# Helical minibinder design against a Subdoligranulum restriction endonuclease

The site on this restriction endonuclease from Subdoligranulum sp. APC924/74 mixes exposed nonpolar side chains with amides, charged groups and backbone atoms. A binder has to cover the greasy parts while offering a partner to any polar group it takes away from water. All structures and outcomes described here are model predictions, and none is an experimental measurement.

Target sequence, possibly one domain of the enzyme: MQNKLAAVDAMDGHEFEYFCAELLKENGFVNVEVTQASGDFGVDVLAEKDGVTYAVQCKCYSDKVGNHAVQEATSGAQYYHRMVAVVLTNSTFTPAAIETAQKTNVLLWDREKLKEMMA

Starting binder, 70 residues: DDDDDDDDDDILDRFKARIQQLQAELKKVREALENGEGDEDETAREVRRLATLLDHEYEQYRLFKRAKNQ

Modelled complex:
């Protein structure tokens, strides 16, 4: 596990987006799609599971993920008409990001969730 | 030591409060669906959405506690 996480931590943003898309497929998500690199609405991957549609923003950072990523995920889910917005990261989230996500119902999938999905 | 414990307790309290909020909201929307209130398809979609959010919150609570014990 530690070697796999080190490889993930070394990825650039595009590599991480495609890694996350494949990881979702391995975890039972369907209709998984990497969005265009134009990046207008902060959503990197679209997916579906059990009739629930997801908009996923992927952040590969060495530092904690802040509130802006949560706000971008919210806007992206609205734009793509998705039921659930997600920020998925190899790192962790700031307290401000956590507070905002709770108020806006954004799912925060941090390093521990990533490890669970990679198992 | 004490500062670390206070931060973790705050995070755990936030998880518990969020779980309780989602449980109450889900119960309300399930009752609305059973009573035929509002649009059936939209209400059923909201039930699925809230159930998913609740399941995730339980999982994140479990993962947070597990990480702290390591």
């Amino acid at each position: 596990m530690q070697n796999k996480l080190a490889a993930v931590d070394a990825m650039d943003g595009h590599e991480f987006e495609y890694f996350c898309a494949e990881l979702l497929k391995e975890n039972g998500f369907v209709n998984v799609e990497v969005t265009q690199a134009s990046g207008d609405f902060g959503v990197d991957v679209l997916a579906e599971k059990d009739g629930v549609t997801y908009a996923v923003q992927c952040k590969c950072y060495s530092d904690k993920v802040g509130n802006h990523a949560v706000q971008e995920a919210t806007s992206g889910a609205q734009y793509y008409h998705r039921m659930v917005a997600v920020v998925l990261t190899n790192s962790t989230f700031t307290p401000a990001a956590i507070e905002t996500a709770q108020k806006t119902n954004v799912l925060l999938w941090d390093r521990e969730k990533l490890k669970e999905m990679m198992a | 030591d004490d500062d670390d414990d206070d931060d973790d307790d705050d995070i755990l309290d936030r998880f518990k409060a969020r779980i309780q909020q989602l449980q109450a909201e889900l119960k309300k929307v399930r009752e609305a669906l059973e009573n035929g209130e509002g649009d059936e398809d939209e209400t059923a979609r909201e039930v699925r959405r809230l159930a998913t959010l609740l399941d995730h919150e339980y999982e994140q609570y479990r993962l947070f506690k597990r990480a702290k014990n390591q």

The starting design binds mainly through its second helix in the model, running from target Met83 across Leu107 to Lys113 and Glu116. Its first helix reaches target Gln102 and Asn105. Every mutation is made in the binder, and each mutant is compared with the reference, the best design up to that point.

## 1. His56→Tyr

With His56→Tyr, predicted binding is essentially unchanged. In helix 2, the histidine rests against target Leu107 and Trp109. Tyrosine keeps both and adds packing and a hydrogen bond with target Tyr54. The binder shifts, however, pulling its Leu53 off target Asn105 and Leu107 and its Arg45 off target Met83. Gains and losses appear to cancel, and the starting design remains the reference.

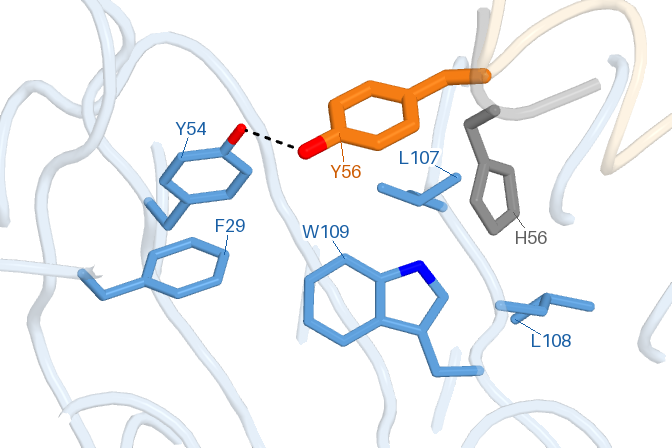
His56→Tyr, with the old side chain in gray, the new one in orange, and target residues including Tyr54, Leu107 and Trp109 in blue. Dashes in these pictures mark polar contacts in a single prediction; a bond that most other predictions lack is treated as absent in the text.

## 2. Arg14→Lys + Arg18→Lys + Arg66→Pro

Arg14→Lys + Arg18→Lys + Arg66→Pro leaves predicted binding about where it was. In the reference, both helix 1 arginines approach target Gln102, Arg18 hydrogen-bonds to target Asn105, and Arg66 in helix 2 pairs with target Glu116. The mutant docks differently, and none of the new residues holds a lasting contact. The contacts do not explain the even outcome, and the mutations are not kept.

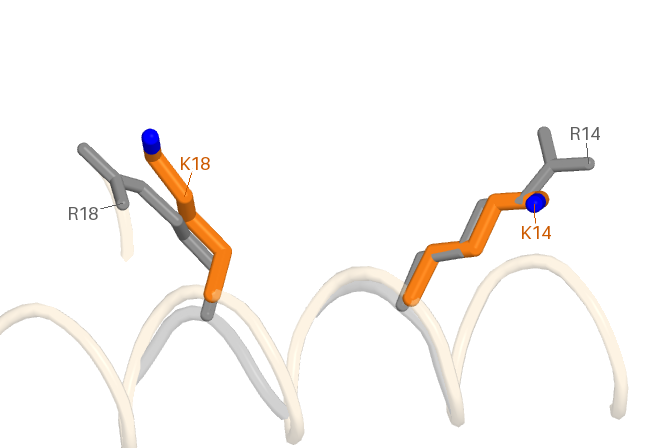
Arg18→Lys and Arg14→Lys, with the old binder laid onto the new pose and no target residue near enough to draw.

## 3. Arg14→His + Arg49→Leu + Arg66→Glu

The mutant Arg14→His + Arg49→Leu + Arg66→Glu is less likely to bind, by the model, which finds no reliable placement for it. Leucine cannot make the hydrogen bond from Arg49 to the backbone of target Met83, and Glu66 puts an acid where arginine paired with target Glu116. Either could matter, as could losing the light touch of Arg14 on target Gln102. The reference stands.

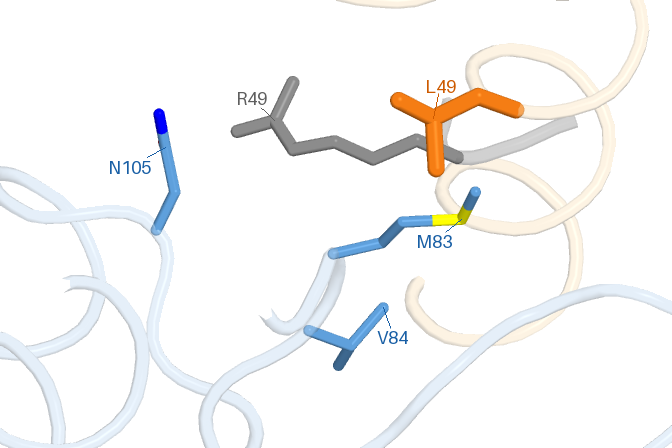
Arg49→Leu near target Met83, Val84 and Asn105.

## 4. Phe15→Val + His56→Trp

Predicted binding is about the same after Phe15→Val + His56→Trp. Valine in helix 1 only grazes target Gln102, as phenylalanine did. Tryptophan behaves like the earlier tyrosine, adding a hydrogen bond to target Tyr54 while binder Arg45 and Leu53 lose packing in a shifted pose. A larger ring at position 56 seems to trade one set of contacts for another. Neither mutation is retained.

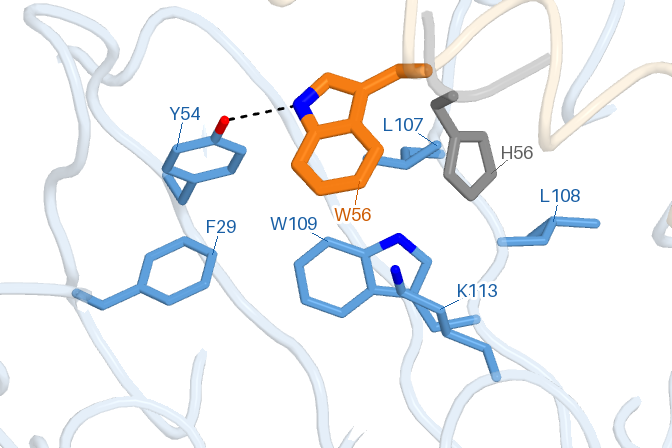
His56→Trp among target Tyr54, Leu107, Leu108 and Trp109.

## 5. Arg48→Lys + His56→Pro + Glu59→Ile

Arg48→Lys + His56→Pro + Glu59→Ile is expected to reduce affinity sharply, and no dependable complex emerges. The original residues, all in helix 2, contact target Met83, Leu107, Trp109 and Lys113. Proline has no backbone NH and may distort the helix, while isoleucine cannot replace the salt bridge from Glu59 to target Lys113. Their shares of the loss cannot be separated, and the mutant is dropped.

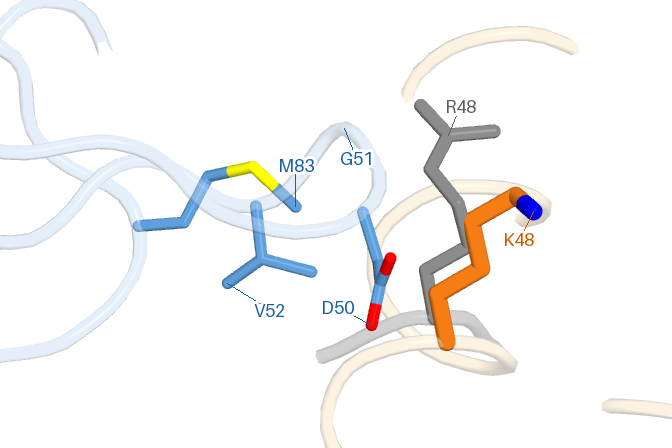
Arg48→Lys, laid onto the earlier pose, beside target Asp50, Gly51, Val52 and Met83.

## 6. Arg18→Lys

On its own, Arg18→Lys improves predicted binding. Lysine preserves the arginine's packing against target Gln102 and its hydrogen bond to target Asn105, and adds a bond to the Gln102 backbone. Its compact ammonium group may fit better among these acceptors than a broad guanidinium. Elsewhere, binder His56 gains a hydrogen bond to the target Leu108 backbone and binder Glu57 one to target Gln102, though some helix 2 packing is lost.

The companion mutations in mutant 2 may have masked this benefit. This mutant becomes the reference.

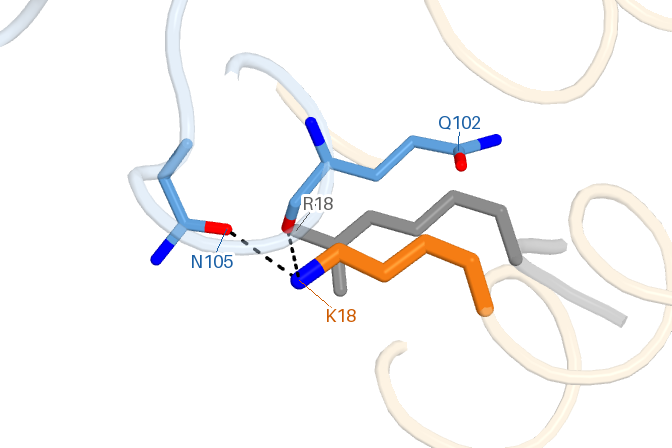
Arg18→Lys next to target Gln102 and Asn105.

## 7. Arg14→Lys + Leu63→Met

Arg14→Lys + Leu63→Met is expected to enhance affinity. Arg14 skims target Glu99 and Gln102, and lysine skims only Gln102. Near the end of helix 2, Leu63 has no persistent partner in the reference, whereas the longer, flexible methionine just reaches target Asp110 and Glu112. Such faint contacts explain little, and neither mutation can be credited alone. Both enter the reference.

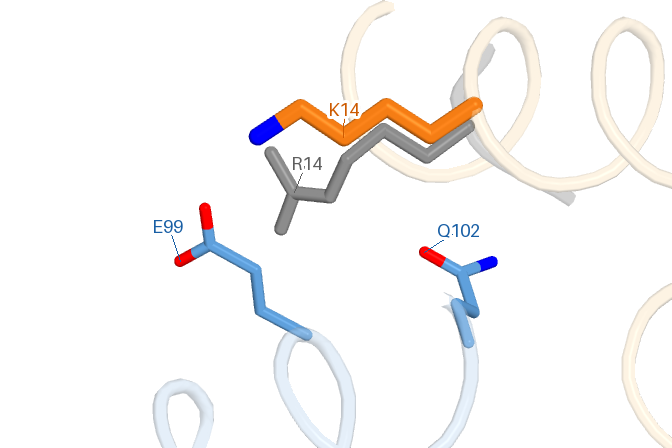
Arg14→Lys with target Glu99 and Gln102.

## 8. Glu57→Gln

Predicted binding is reduced by Glu57→Gln. Both side chains make only marginal contact from helix 2 to target Gln102, so the effect of removing the charge may be indirect. Binder Met63 gains packing with target Ile98 and Leu108, but binder Phe15 leaves Ile98, Thr52 leaves target Tyr54, and Glu59 loses its salt bridge to target Lys113. Glu57 stays.

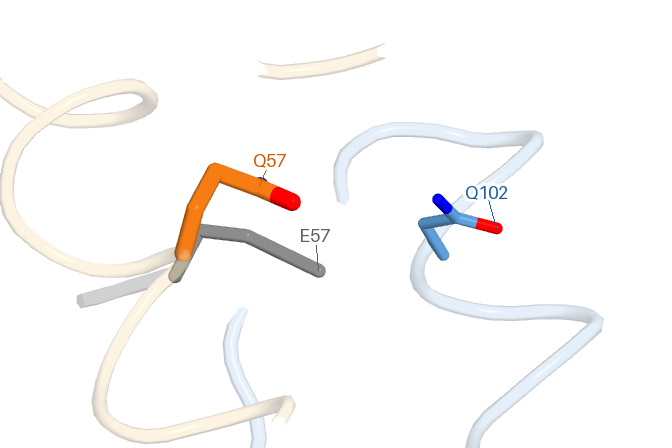
Glu57→Gln opposite target Gln102.

## 9. Glu57→Gln + Gln60→Asn

By the model, Glu57→Gln + Gln60→Asn is much less likely to bind. Gln57 brushes a wider area around target Gln102. In a shifted pose, Asn60 hydrogen-bonds to the backbone of target Val106 and Leu108, where Gln60 made only slight contact with Leu108. Binder His56 meanwhile loses its own bond to Leu108. The shorter amide may reach the backbone only at a cost to the overall fit, but the contacts do not account for so large a drop. The pair is discarded.

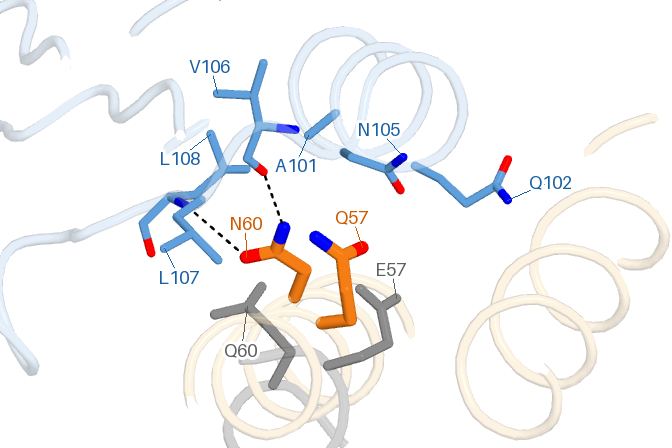
Gln60→Asn and Glu57→Gln facing target Gln102, Asn105, Val106, Leu107 and Leu108.

## 10. Asp7→Arg + Arg49→Tyr

Asp7→Arg + Arg49→Tyr strongly reduces predicted binding. Position 7 in helix 1 does not engage the target with either charge. Tyr49 extends the arginine's contact with target Met83 to Val84, while binder Thr52 comes away from target Tyr54. These modest changes leave the size of the loss unexplained, and the reference is kept.

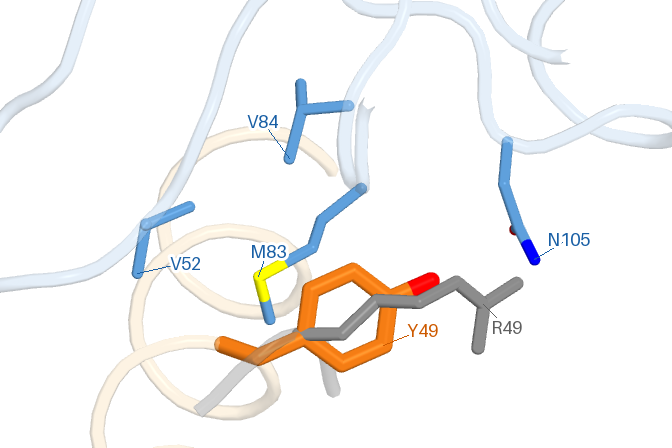
Arg49→Tyr near target Val52, Met83, Val84 and Asn105.

## 11. Arg49→Tyr

Arg49→Tyr alone is also expected to reduce affinity greatly, so the previous loss does not require Arg7. The ring again lies against target Met83 and Val84, and this time binder Phe64 loses contact with target Ile98, at the far end of the site. A rigid ring may seat poorly in this version of helix 2 despite its nonpolar neighbors. The reference keeps its arginine.

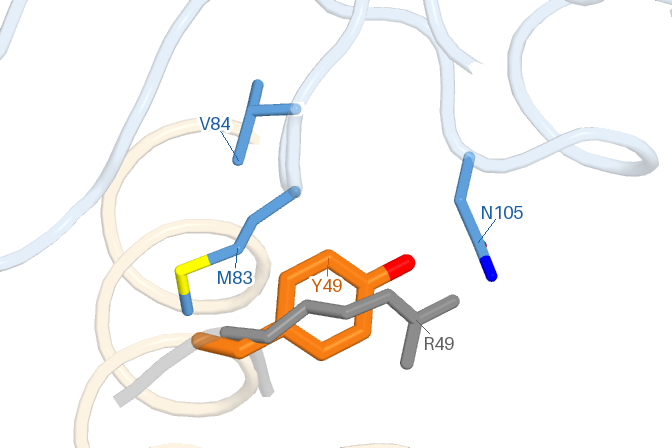
Arg49→Tyr beside target Met83, Val84 and Asn105.

## 12. Lys14→Tyr

With Lys14→Tyr, the binder is less likely to bind, by the model. Lysine sits at the fringe of target Gln102, whereas tyrosine finds no stable partner and the binder adopts another pose. This suggests that even a lightly engaged position can influence docking. Lys14 is retained.

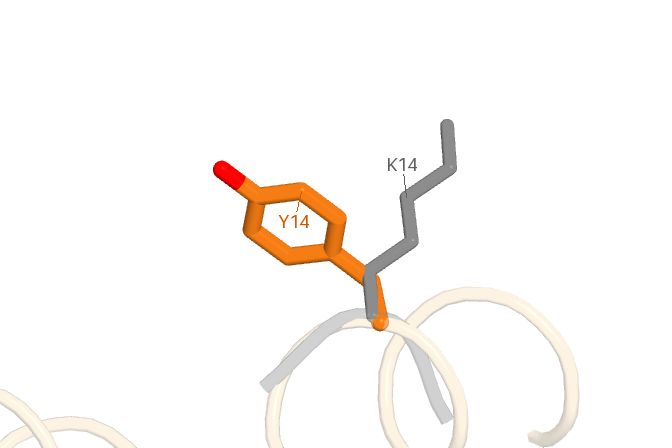
Lys14→Tyr, with the old binder laid onto the new pose and no target residue within drawing range.

## 13. Arg49→Tyr + Ala51→Gln + His56→Gly

Predicted binding is improved by Arg49→Tyr + Ala51→Gln + His56→Gly. Where arginine met only target Met83, tyrosine now covers Val52, Met83 and Val84. Position 51, also in helix 2, stays clear of the target. Glycine gives up the histidine's packing with target Leu107 and Leu108 and its bond to the Leu108 backbone.

As the pose shifts, binder Ile11 meets target Glu99, the Lys14 backbone hydrogen-bonds to target Gln102, and Arg45 reaches target Gly51. Binder Leu53 parts from target Asn105, and the bridge from Glu59 to target Lys113 is lost.

Since Tyr49 alone lowers predicted affinity, its effect depends on one or both companions. Removing the side chain at position 56 may let the helix settle so that the ring fits, though no mutant isolates this. All three mutations pass into the reference.

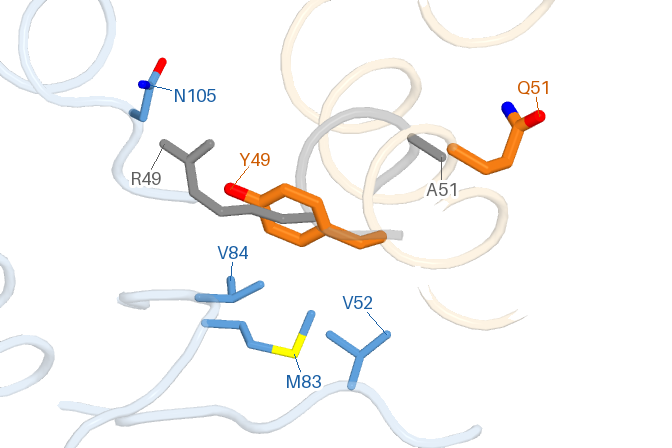
Arg49→Tyr and Ala51→Gln with target Val52, Met83, Val84 and Asn105.

## 14. Gln60→Asn

Gln60→Asn is expected to reduce affinity. In the current reference, Gln60 hydrogen-bonds to the backbone of target Val106 and Leu108 and lies against Leu107 and Leu108. Asparagine, a methylene shorter, loses the Leu108 bond and the Leu107 contact. Together with mutant 9, this suggests that glutamine's length suits the distance from the helix to this strand. Gln60 stays.

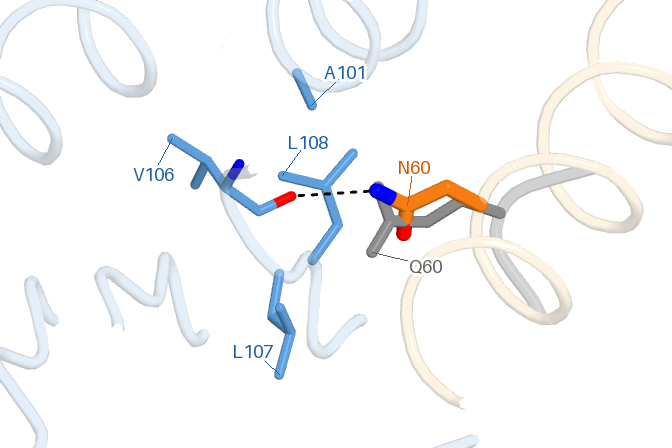
Gln60→Asn alongside target Ala101, Val106, Leu107 and Leu108.

## 15. Ile11→Met + Phe64→Ser

Predicted binding falls steeply with Ile11→Met + Phe64→Ser. Met11 keeps the isoleucine's contact with target Glu99 and adds Gln102. In helix 2, Phe64 covers target Pro95 and Ile98, but the small, polar serine hardly reaches Ile98. Uncovering that nonpolar surface is the likelier cause, although the mutations are not tested separately. Neither is adopted.

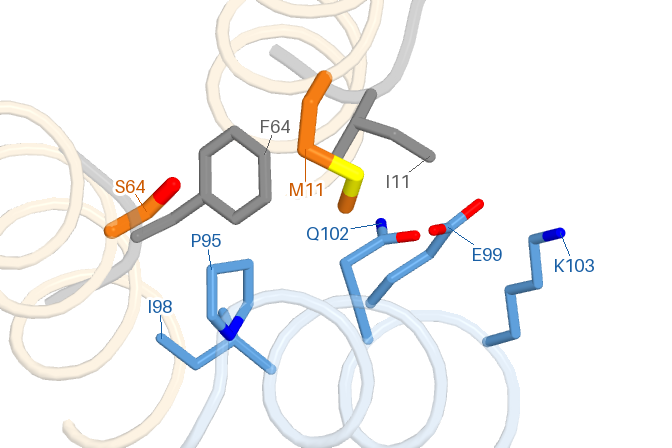
Ile11→Met and Phe64→Ser near target Pro95, Ile98, Glu99 and Gln102.

## 16. Met63→Pro

Met63→Pro makes the binder far less likely to bind, by the model. In the reference, methionine nestles among target Phe93, Ile98, Leu108 and Asp110. Proline loses all of these and may also bend helix 2. The pose shifts, and binder Tyr49 slips off target Val52. New salt bridges from binder Lys14 and Glu59 to target Glu99 and Lys113 evidently do not compensate. Met63 is kept.

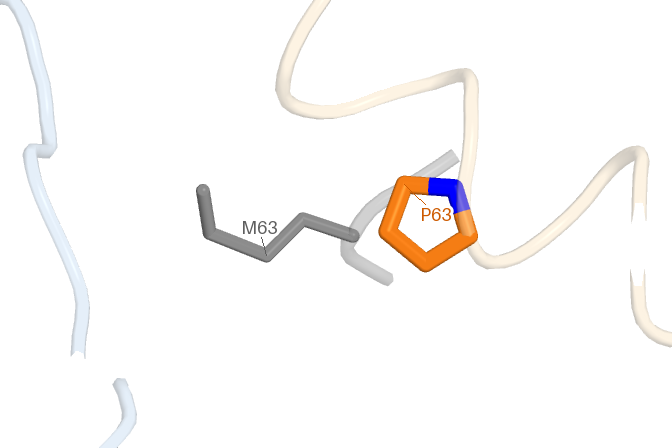
Met63→Pro, with the old binder laid onto the new pose and no target residue close enough to show.

## The resulting design

The best design is mutant 13, which differs from the start by Arg14→Lys + Arg18→Lys + Arg49→Tyr + Ala51→Gln + His56→Gly + Leu63→Met. Its predicted binding is much improved, and the model is confident in its interface.

Final sequence: DDDDDDDDDDILDKFKAKIQQLQAELKKVREALENGEGDEDETAREVRYLQTLLDGEYEQYRMFKRAKNQ

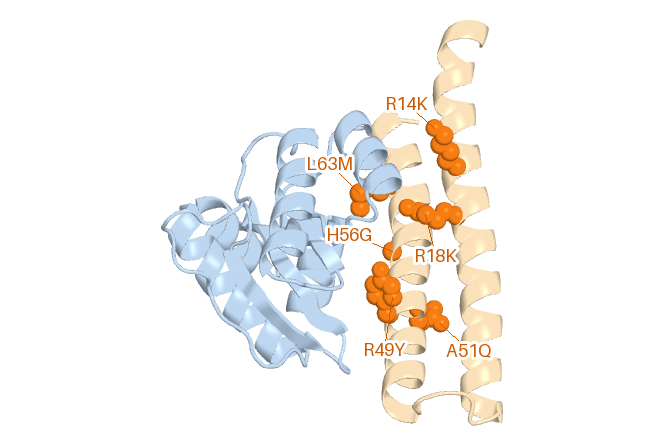
The whole final complex, with the target in pale blue, the binder in pale orange, and side chains that differ from the start as orange spheres.

## What the target asks of a binder

The predictions favor large nonpolar side chains over the patch formed by target Phe93, Pro95, Ile98 and Leu108, supplied here by binder Met63 and Phe64. Beside that patch, they favor an amide long enough to reach the backbone of target Val106 and Leu108, as binder Gln60 does. At target Gln102 and Asn105, lysine is preferred to arginine at binder position 18. Lysine also fares better than tyrosine at binder position 14, and glutamate better than glutamine at 57.

Target Val52, Met83 and Val84 accept binder Tyr49, but a predicted gain appears only in the company of Gln51 and Gly56, so these mutations are best carried together. Binder Arg45, Arg48 and Arg66 border the modelled interface at target Gly51, Asp50 and Asp110, respectively.

The predictions argue against proline in the contact stretch of helix 2, a shorter amide at position 60 and, less certainly, a small polar residue at 64. Larger rings at 56 bring no net gain. An added contact is favored only when the rest of the binder stays well seated.